A surface built from helices and neighbouring strands poses a mixed chemical problem. A binder must cover hydrophobic side chains while finding partners for the charged and polar groups that it shields from water. The target here was the quinol monooxygenase YgiN from Burkholderiaceae, and the binder was an antibody Fv. All structures and changes in binding described here were predicted by computation, and none was measured.

Target: MQAKIAVIGTLRISPQQVRKVIPHLRTLIEASRLHEGCIAYDVAEDCFEPGVIRVSEIWNDRECLESHISHPDVQPWHAALRSFDVLESRYVVLEVSGANVI

Starting binder: VH: DVQLQESGPGLVKPSQSLSLTCTVTGYSITSGYHWNWIRQFPGNELEWMGYISDGGGTDYNPSLKSRISITRDTSKNQFFLQLNPVTTEDTATYYCARRKRGGSLFDYWGQGTLVTVSA VL: DIKMTQSPSLMSASPGEKVTMTCSASSSIYFVYWYQQKPRSSPKPWIYLTDRLASGVPARFSGSGSGTSYSLTISSMEAEDAATYYCQQLFGGIFTFGAGTKLEIK

Backbone model:
Amino acid sequence: MQAKIAVIGTLRISPQQVRKVIPHLRTLIEASRLHEGCIAYDVAEDCFEPGVIRVSEIWNDRECLESHISHPDVQPWHAALRSFDVLESRYVVLEVSGANVI
Amino acid sequence: DVQLQESGPGLVKPSQSLSLTCTVTGYSITSGYHWNWIRQFPGNELEWMGYISDGGGTDYNPSLKSRISITRDTSKNQFFLQLNPVTTEDTATYYCARRKRGGSLFDYWGQGTLVTVSA
Amino acid sequence: DIKMTQSPSLMSASPGEKVTMTCSASSSIYFVYWYQQKPRSSPKPWIYLTDRLASGVPARFSGSGSGTSYSLTISSMEAEDAATYYCQQLFGGIFTFGAGTKLEIK
């Protein structure tokens, strides 16, 4: 595995909207996992903070991540998200030197 | 040798339509790049307006979505901007620019054409 | 939409000085892109993917940053570097630019 990029994201929306956003997230996840260089693309609800969605991504390199964020397959997600009440969106891109499976 | 060149009227009246042409030479608009319109206001602020892809699909800045249309003529290797209706706030220098599919850098820009919207 | 704030809006530097300008995003972004624009010219690609130099850009330029805070640095100012520099990003399908930092030679 030649994983050089990790992305840790937090998306906070109104708790009442979480059920409505999930179908759009499913579409995004399924498309993203097929994009060149995607090693992992995982999304979960936070156990203790209603409306908080945690995103974890692993990519081969920056070019793969750049291609993903501009990919036509992610545009339906962006369009859908505009109709939701986004209270927080925070993403951190991490460049890693290595990975060990434990 | 890729070149982009904007053309069209430099003066447009409010409530009318702005129409611009970008003529591309040295590269096919159907091959691997997205073709953008970007404008620069008198205060130097830049705004991405939208693009037409190498396959003919479009995506627009939501701030303009009700007023903008981007089209192309692949036989002339040109793409076009229409903005309708315009107000004086649309006065700007208009650029066409290309961006590699899968990338975010606008690597070639035209010279820009000033469009003044004035009564 | 993500707002990009560049600071300072205007700065001057003498030949040989180190120059640093910043670009801040209202929420996290993936990468920043920089353009150089001189009077009566279109913007020119300068830095991409945060820290990679575009073709023909002198090695005295560098880019850095992550999350919401990014910078462009000139290790030693030269007269030809006087220009306006814009940062740009893509998030949520929307490209946005900063308002620019005008860099003048003293």
């Amino acid at each position: 595995m030649q994983a050089k990029i990790a992305v840790i994201g937090t998306l906070r929306i109104s708790p009442q909207q979480v059920r409505k956003v999930i179908p759009h997230l499913r579409t995004l996840i399924e498309a993203s996992r097929l994009h060149e260089g995607c090693i992992a693309y995982d999304v979960a609800e936070d156990c203790f903070e209603p409306g908080v969605i945690r995103v974890s991504e692993i990519w081969n390199d920056r070019e793969c991540l750049e291609s993903h964020i501009s990919h036509p397959d992610v545009q339906p997600w962006h369009a859908a998200l505009r109709s939701f009440d986004v209270l927080e969106s925070r993403y951190v891109v991490l460049e890693v030197s290595g990975a060990n499976v434990i | 040798d890729v070149q982009l060149q904007e053309s069209g009227p430099g003066l447009v009246k409010p409530s009318q339509s702005l129409s611009l042409t970008c003529t591309v030479t040295g590269y096919s608009i159907t091959s691997g790049y997205h073709w953008n319109w970007i404008r620069q206001f008198p205060g130097n602020e830049l705004e991405w307006m939208g693009y037409i892809s190498d396959g003919g699909g479009t995506d627009y800045n939501p701030s303009l979505k009700s007023r903008i249309s981007i089209t192309r003529d692949t036989s002339k290797n040109q793409f076009f901007l229409q903005l309708n209706p315009v107000t004086t706030e649309d006065t700007a220098t208009y650029y066409c620019a290309r961006r590699k599919r899968g990338g975010s850098l606008f690597d070639y820009w035209g010279q820009g054409t000033l469009v003044t919207v004035s009564a | 939409d993500i707002k990009m704030t560049q600071s300072p809006s205007l700065m001057s530097a003498s030949p040989g000085e180190k120059v640093t300008m910043t670009c801040s995003a209202s929420s996290s972004i993936y990468f920043v892109y920089w353009y150089q624009q001189k009077p009566r010219s279109s913007p020119k690609p300068w830095i991409y993917l945060t820290d990679r130099l575009a073709s023909g850009v002198p090695a005295r330029f560098s880019g850095s940053g992550s999350g919401t805070s990014y910078s462009l640095t000139i290790s030693s100012m030269e007269a030809e570097d006087a220009a306006t520099y814009y940062c740009q990003q893509l998030f949520g399908g929307i490209f946005t630019f900063g308002a620019g930092t005008k860099l003048e030679i003293k």

Binder residues are marked HC (heavy chain) or LC (light chain), and unmarked residues belong to the target. Numbering runs sequentially along each chain. Each candidate was made from, and compared with, the parent sequence, meaning the best design up to that point.

The first candidate changed HC aspartate 59 to phenylalanine, LC aspartate 51 to glutamate and LC arginine 52 to glutamine. The predicted effect on binding was strongly negative. HC Asp59 had only grazed Gln75, but in CDR-L2, LC Asp51 and LC Arg52 had formed salt bridges with Arg62 and Glu63. No reliable complex emerged. Lengthening one partner and neutralizing the other probably upset this charge pairing.

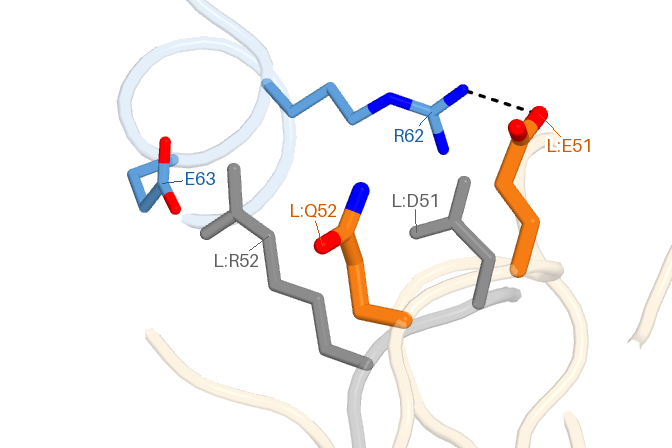
LC aspartate 51 to glutamate and LC arginine 52 to glutamine near Arg62 and Glu63, with old side chains gray, new ones orange and target residues blue. These views use one predicted model apiece and draw its polar contacts as dashes; the description keeps to bonds found in a majority of the models.

With LC tyrosine 33 changed to phenylalanine and LC phenylalanine 91 to leucine, the binder was predicted to bind less strongly. LC Tyr33, in CDR-L1, had hydrogen-bonded to Glu66, whereas LC Phe91 had merely brushed Ser89 and Tyr91. The new arrangement was uncertain, but losing the hydroxyl plausibly left the carboxylate short of a partner.

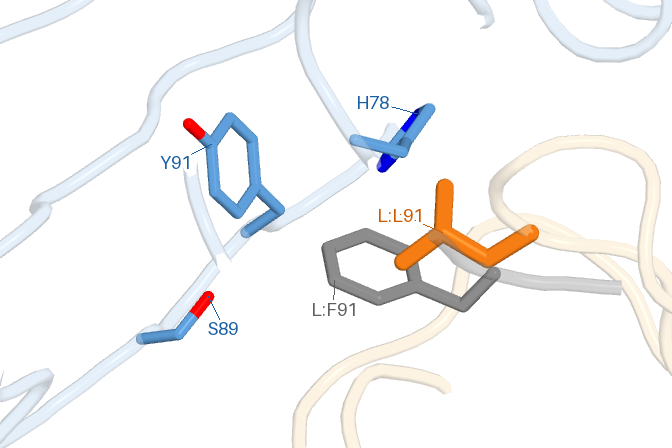
LC phenylalanine 91 to leucine, with His78, Ser89 and Tyr91.

Changing HC serine 104 to lysine and LC glycine 93 to lysine signalled a possible large loss of predicted affinity. The backbone of HC Ser104 had hydrogen-bonded to Glu66, and LC Gly93 had lain at the fringe of Gln75 and His78. The candidate could not be placed with confidence. Long cationic side chains may have been hard to accommodate at one or both sites.

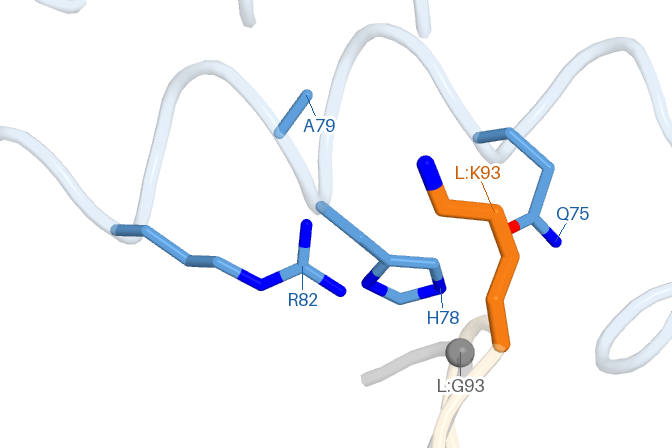
LC glycine 93 to lysine, overlaid on the parent complex near Gln75, His78, Ala79 and Arg82.

For HC glycine 102 to tyrosine with LC serine 28 to leucine, computed binding improved over the parent sequence. In CDR-H3, HC Gly102 had made backbone hydrogen bonds to Ser67 and Ser70. The tyrosine instead lay against Ser67, His71 and Pro72, while HC Gly103 took over the bond to Ser70. LC Leu28 kept the serine's contact with Arg90 but lost its packing and hydrogen bond with Tyr91. The added surface at HC position 102 seemed the likelier benefit, although neither mutation was tested alone. Both were carried forward.

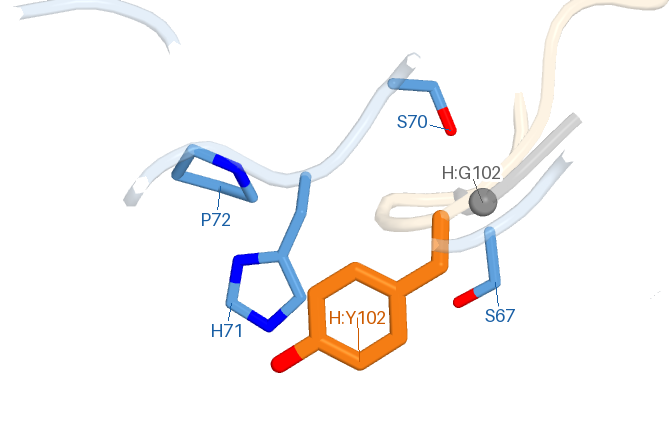
HC glycine 102 to tyrosine, with Ser67, Ser70, His71 and Pro72.

The next candidate changed HC glycine 55 to aspartate, HC serine 104 to isoleucine and LC isoleucine 29 to valine. Its modelled effect on binding was positive. HC Ser104 had by now only skimmed Glu66 and Ser70, whereas isoleucine rested against Glu66 and Ile69. The other two positions had no lasting target contact before or after, and LC Tyr33 lost its packing against Glu66. Hydrophobic contact with Ile69 offered a reasonable explanation, and all three mutations entered the parent sequence.

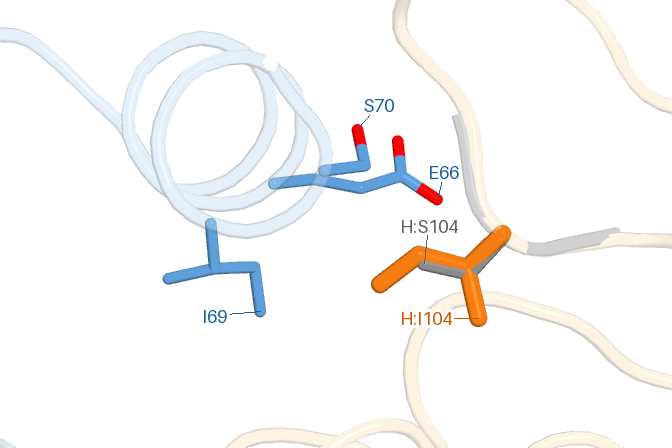
HC serine 104 to isoleucine, with Glu66, Ile69 and Ser70.

When HC glycine 103 was changed to phenylalanine and LC tyrosine 30 to leucine, the binder was expected to bind much less strongly. HC Gly103 had supplied the backbone bond to Ser70, and LC Tyr30 had covered the hydrophobic patch of Leu65, Ile69 and Val93. No dependable structure resulted. A bulky ring could have distorted the HC loop, and leucine may have been too small for the patch.

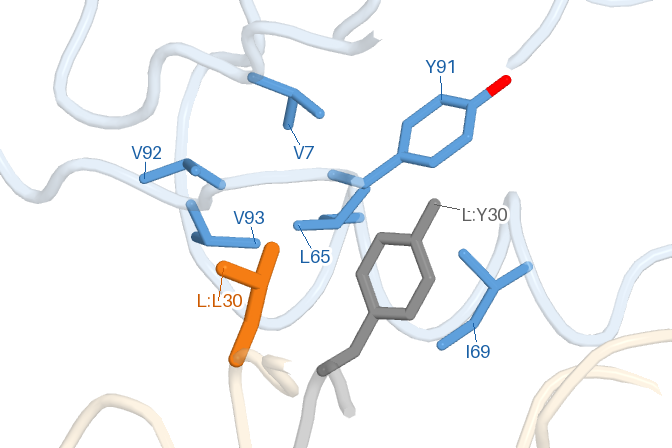
LC tyrosine 30 to leucine, overlaid on the parent complex near Leu65, Ile69 and Val93.

Changing HC lysine 100 to proline and LC alanine 54 to glutamate pointed to a gain in predicted affinity. Neither position touched the target consistently, before or after, although LC Tyr33 regained its packing against Glu66. Direct contacts did not explain the result; proline may have stiffened CDR-H3 in a useful shape. Both mutations were retained.

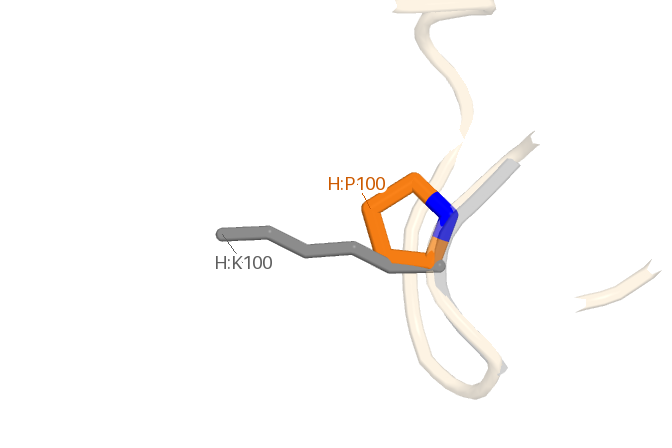
HC lysine 100 to proline, with no target residue close enough to be drawn.

For LC tyrosine 30 to methionine with LC leucine 90 to isoleucine, computed binding deteriorated sharply. The binder adopted a different orientation, in which LC Met30 met Tyr91 instead of Leu65, Ile69 and Val93. LC Ile90 touched Ser70, as the leucine had. Together with the earlier leucine at LC position 30, this suggested that hydrophobicity alone could not replace a broad, rigid ring.

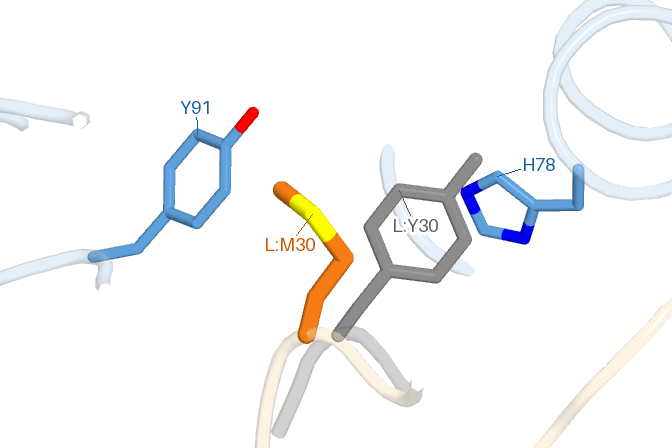
LC tyrosine 30 to methionine near His78 and Tyr91, with the parent binder overlaid on the candidate complex.

Next, LC phenylalanine 31 was changed to tyrosine and LC tyrosine 33 to arginine. The predicted effect was strongly negative. LC Phe31 had nestled against Arg62, Leu65, Glu66 and Ile69, and LC Tyr33 had bonded to Glu66. In the rearranged complex, LC Tyr31 hydrogen-bonded to the backbone of Glu36 and LC Arg33 formed a salt bridge with that residue. These polar contacts apparently could not compensate for leaving the original site.

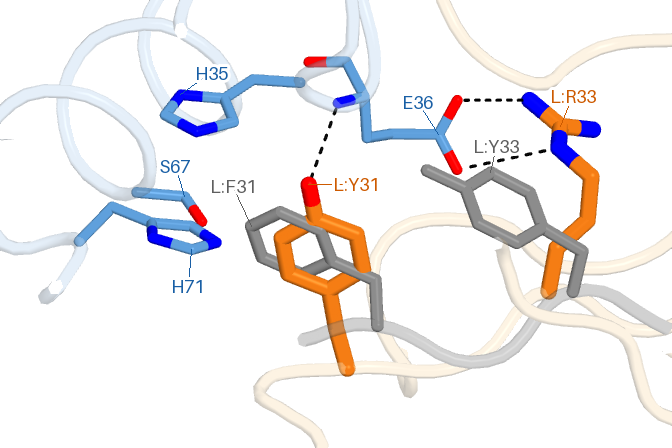
LC phenylalanine 31 to tyrosine and LC tyrosine 33 to arginine near His35, Glu36, Ser67 and His71, with the parent binder overlaid on the candidate complex.

With HC glycine 103 changed to serine and LC phenylalanine 31 to histidine, the binder was predicted to bind far more weakly. The parent's bond to Ser70 and its packing around Leu65 and Ile69 gave way to an unresolved arrangement. Histidine, like tyrosine, added polarity where a nonpolar ring had sat. The HC loop may also have required a backbone conformation that favored glycine.

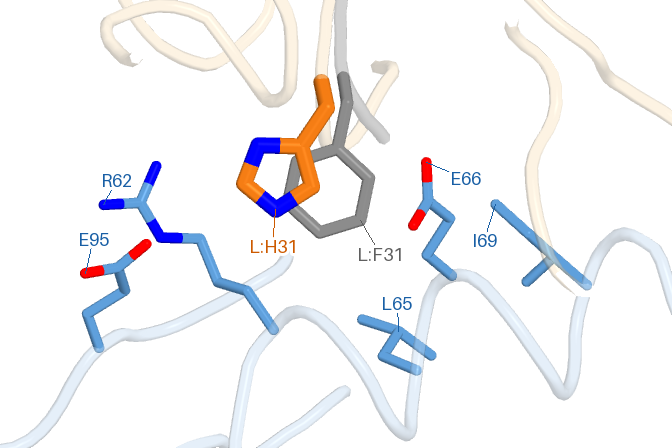
LC phenylalanine 31 to histidine, overlaid on the parent complex near Arg62, Leu65, Glu66 and Ile69.

Changing HC tyrosine 102 to lysine and LC phenylalanine 91 to tyrosine indicated little change in predicted affinity. HC Lys102 kept the contacts with Ser67 and His71 but lost Pro72. LC Tyr91 exchanged the phenylalanine's packing against the target's Tyr91 for a hydrogen bond to Ser89. Either both positions were tolerant or the effects cancelled. The parent sequence was kept.

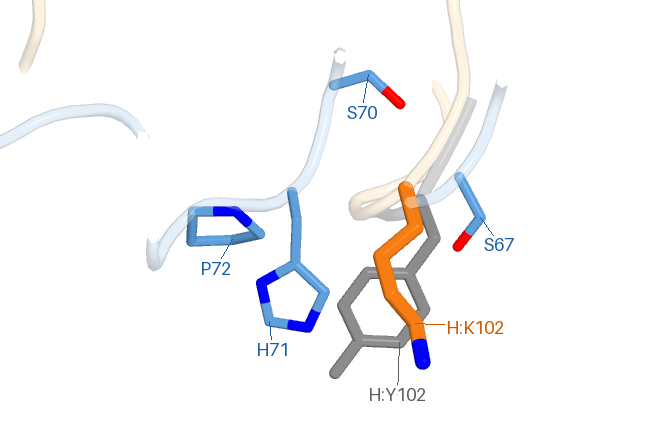
HC tyrosine 102 to lysine, with Ser67, Ser70, His71 and Pro72.

For HC isoleucine 104 to arginine with LC isoleucine 94 to asparagine, modelled binding fell far below that of the parent sequence. HC Ile104 had lain against Glu66 and Ile69, while LC Ile94 had scarcely reached Arg82. No convincing complex was found. As with the earlier lysine, a long cation at HC position 104 probably fitted poorly beside Ile69, despite the nearby glutamate.

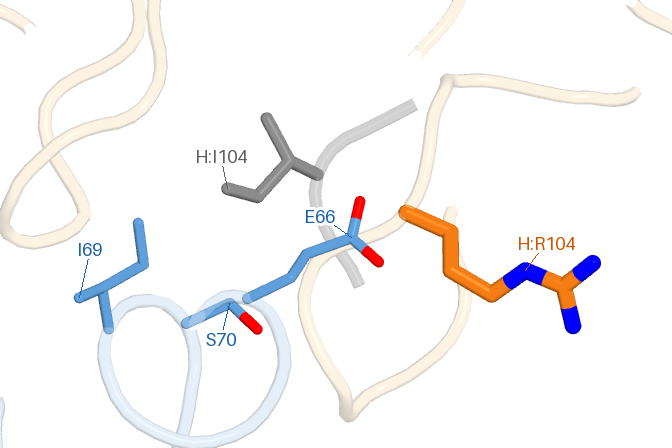
HC isoleucine 104 to arginine, overlaid on the parent complex near Glu66, Ile69 and Ser70.

Another candidate changed LC leucine 49 to phenylalanine and LC phenylalanine 91 to leucine. The computed effect on binding was strongly negative. LC Leu49 had contacted Arg62, Glu63 and Glu66, with a backbone hydrogen bond to Arg62. The binder shifted, and LC Phe49 lost that bond and spread onto Leu65, Ile69 and Val93, while LC Leu91 moved from Tyr91 to His78. The new ring may have competed with CDR-L1 for the hydrophobic patch, although LC Leu91 had also appeared in an earlier weaker candidate.

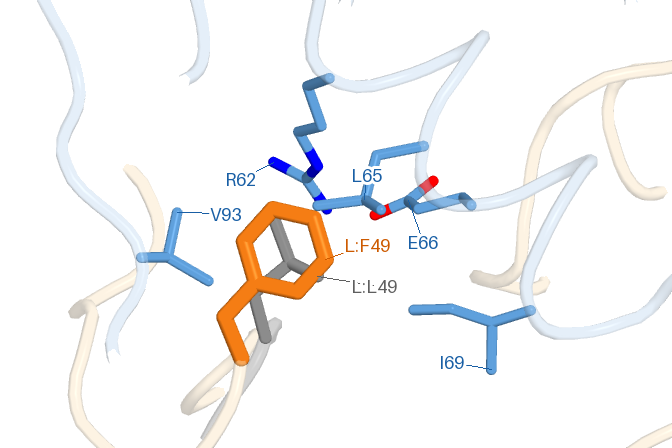
LC leucine 49 to phenylalanine near Arg62, Leu65, Glu66, Ile69 and Val93, with the parent binder overlaid on the candidate complex.

With LC phenylalanine 31 changed to histidine, LC arginine 52 to glutamate and LC glycine 92 to proline, the binder was expected to bind much less strongly. These positions had provided hydrophobic packing, the salt bridge to Glu63 and a backbone hydrogen bond to Arg82, respectively. The binding geometry remained undetermined. Any of the mutations could have been responsible, since histidine added polarity, glutamate could repel Glu63 and proline restricted the backbone.

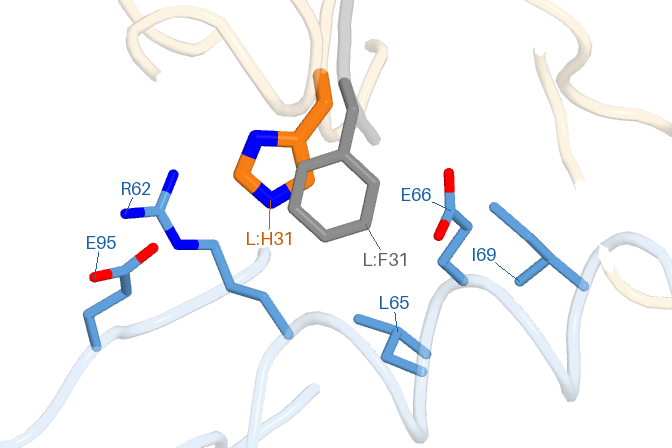
LC phenylalanine 31 to histidine, overlaid on the parent complex near Arg62, Leu65, Glu66, Ile69 and Glu95.

Changing LC glycine 93 to tyrosine and LC isoleucine 94 to asparagine left predicted affinity about the same. Where glycine had grazed His78 and Arg82, LC Tyr93 lay along Ser70, His71, Val74, Gln75 and His78 and hydrogen-bonded to the Ser70 backbone. LC Asn94 lost the isoleucine's faint contact with Arg82. The added contacts did not account for the flat result, and neither mutation was kept. The apparent tolerance of LC Asn94 cast further suspicion on HC Arg104 in their earlier pairing.

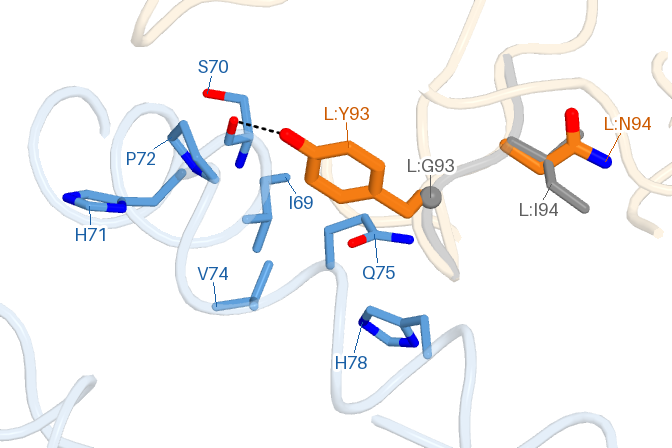
LC glycine 93 to tyrosine and LC isoleucine 94 to asparagine, with Ser70, His71, Val74, Gln75 and His78.

The best design overall was the seventh candidate, which carried HC Asp55, HC Pro100, HC Tyr102, HC Ile104, LC Leu28, LC Val29 and LC Glu54. It had a confidently modelled interface and was predicted to bind far better than the starting binder.

Final binder: VH: DVQLQESGPGLVKPSQSLSLTCTVTGYSITSGYHWNWIRQFPGNELEWMGYISDDGGTDYNPSLKSRISITRDTSKNQFFLQLNPVTTEDTATYYCARRPRYGILFDYWGQGTLVTVSA VL: DIKMTQSPSLMSASPGEKVTMTCSASSLVYFVYWYQQKPRSSPKPWIYLTDRLESGVPARFSGSGSGTSYSLTISSMEAEDAATYYCQQLFGGIFTFGAGTKLEIK

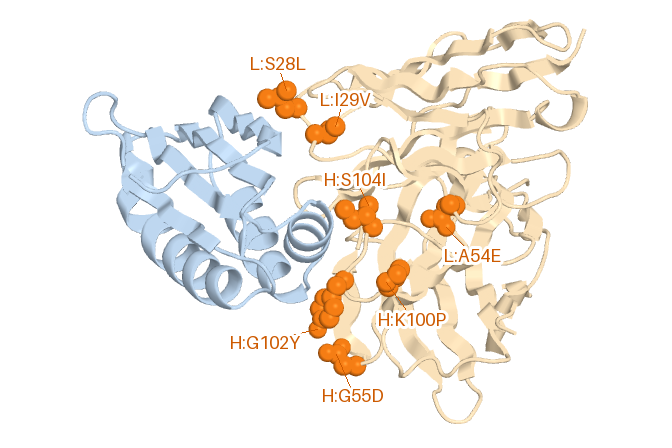
The final complex, with the target pale blue, the binder pale orange and side chains that differ from the start shown as orange spheres.

Because mutations came in groups, the preferences of individual positions remained inferences. The predictions favored covering Leu65, Ile69 and Val93 with the rings of LC Tyr30 and LC Phe31, supported by the aliphatic HC Ile104. Around this core, they favored a hydroxyl at LC position 33 for Glu66, leucine at LC position 49, and LC Asp51 and LC Arg52 opposite Arg62 and Glu63. Glycine was best retained at HC position 103 and LC position 92, whose backbones bonded to Ser70 and Arg82. HC position 102 suited a side chain, aromatic or not, that reached Ser67 and His71. The changes to avoid were removing the ring at LC position 30, adding polarity at LC position 31, placing a long cation at HC position 104, and enlarging LC Leu49 or disturbing the charge pairs beside it.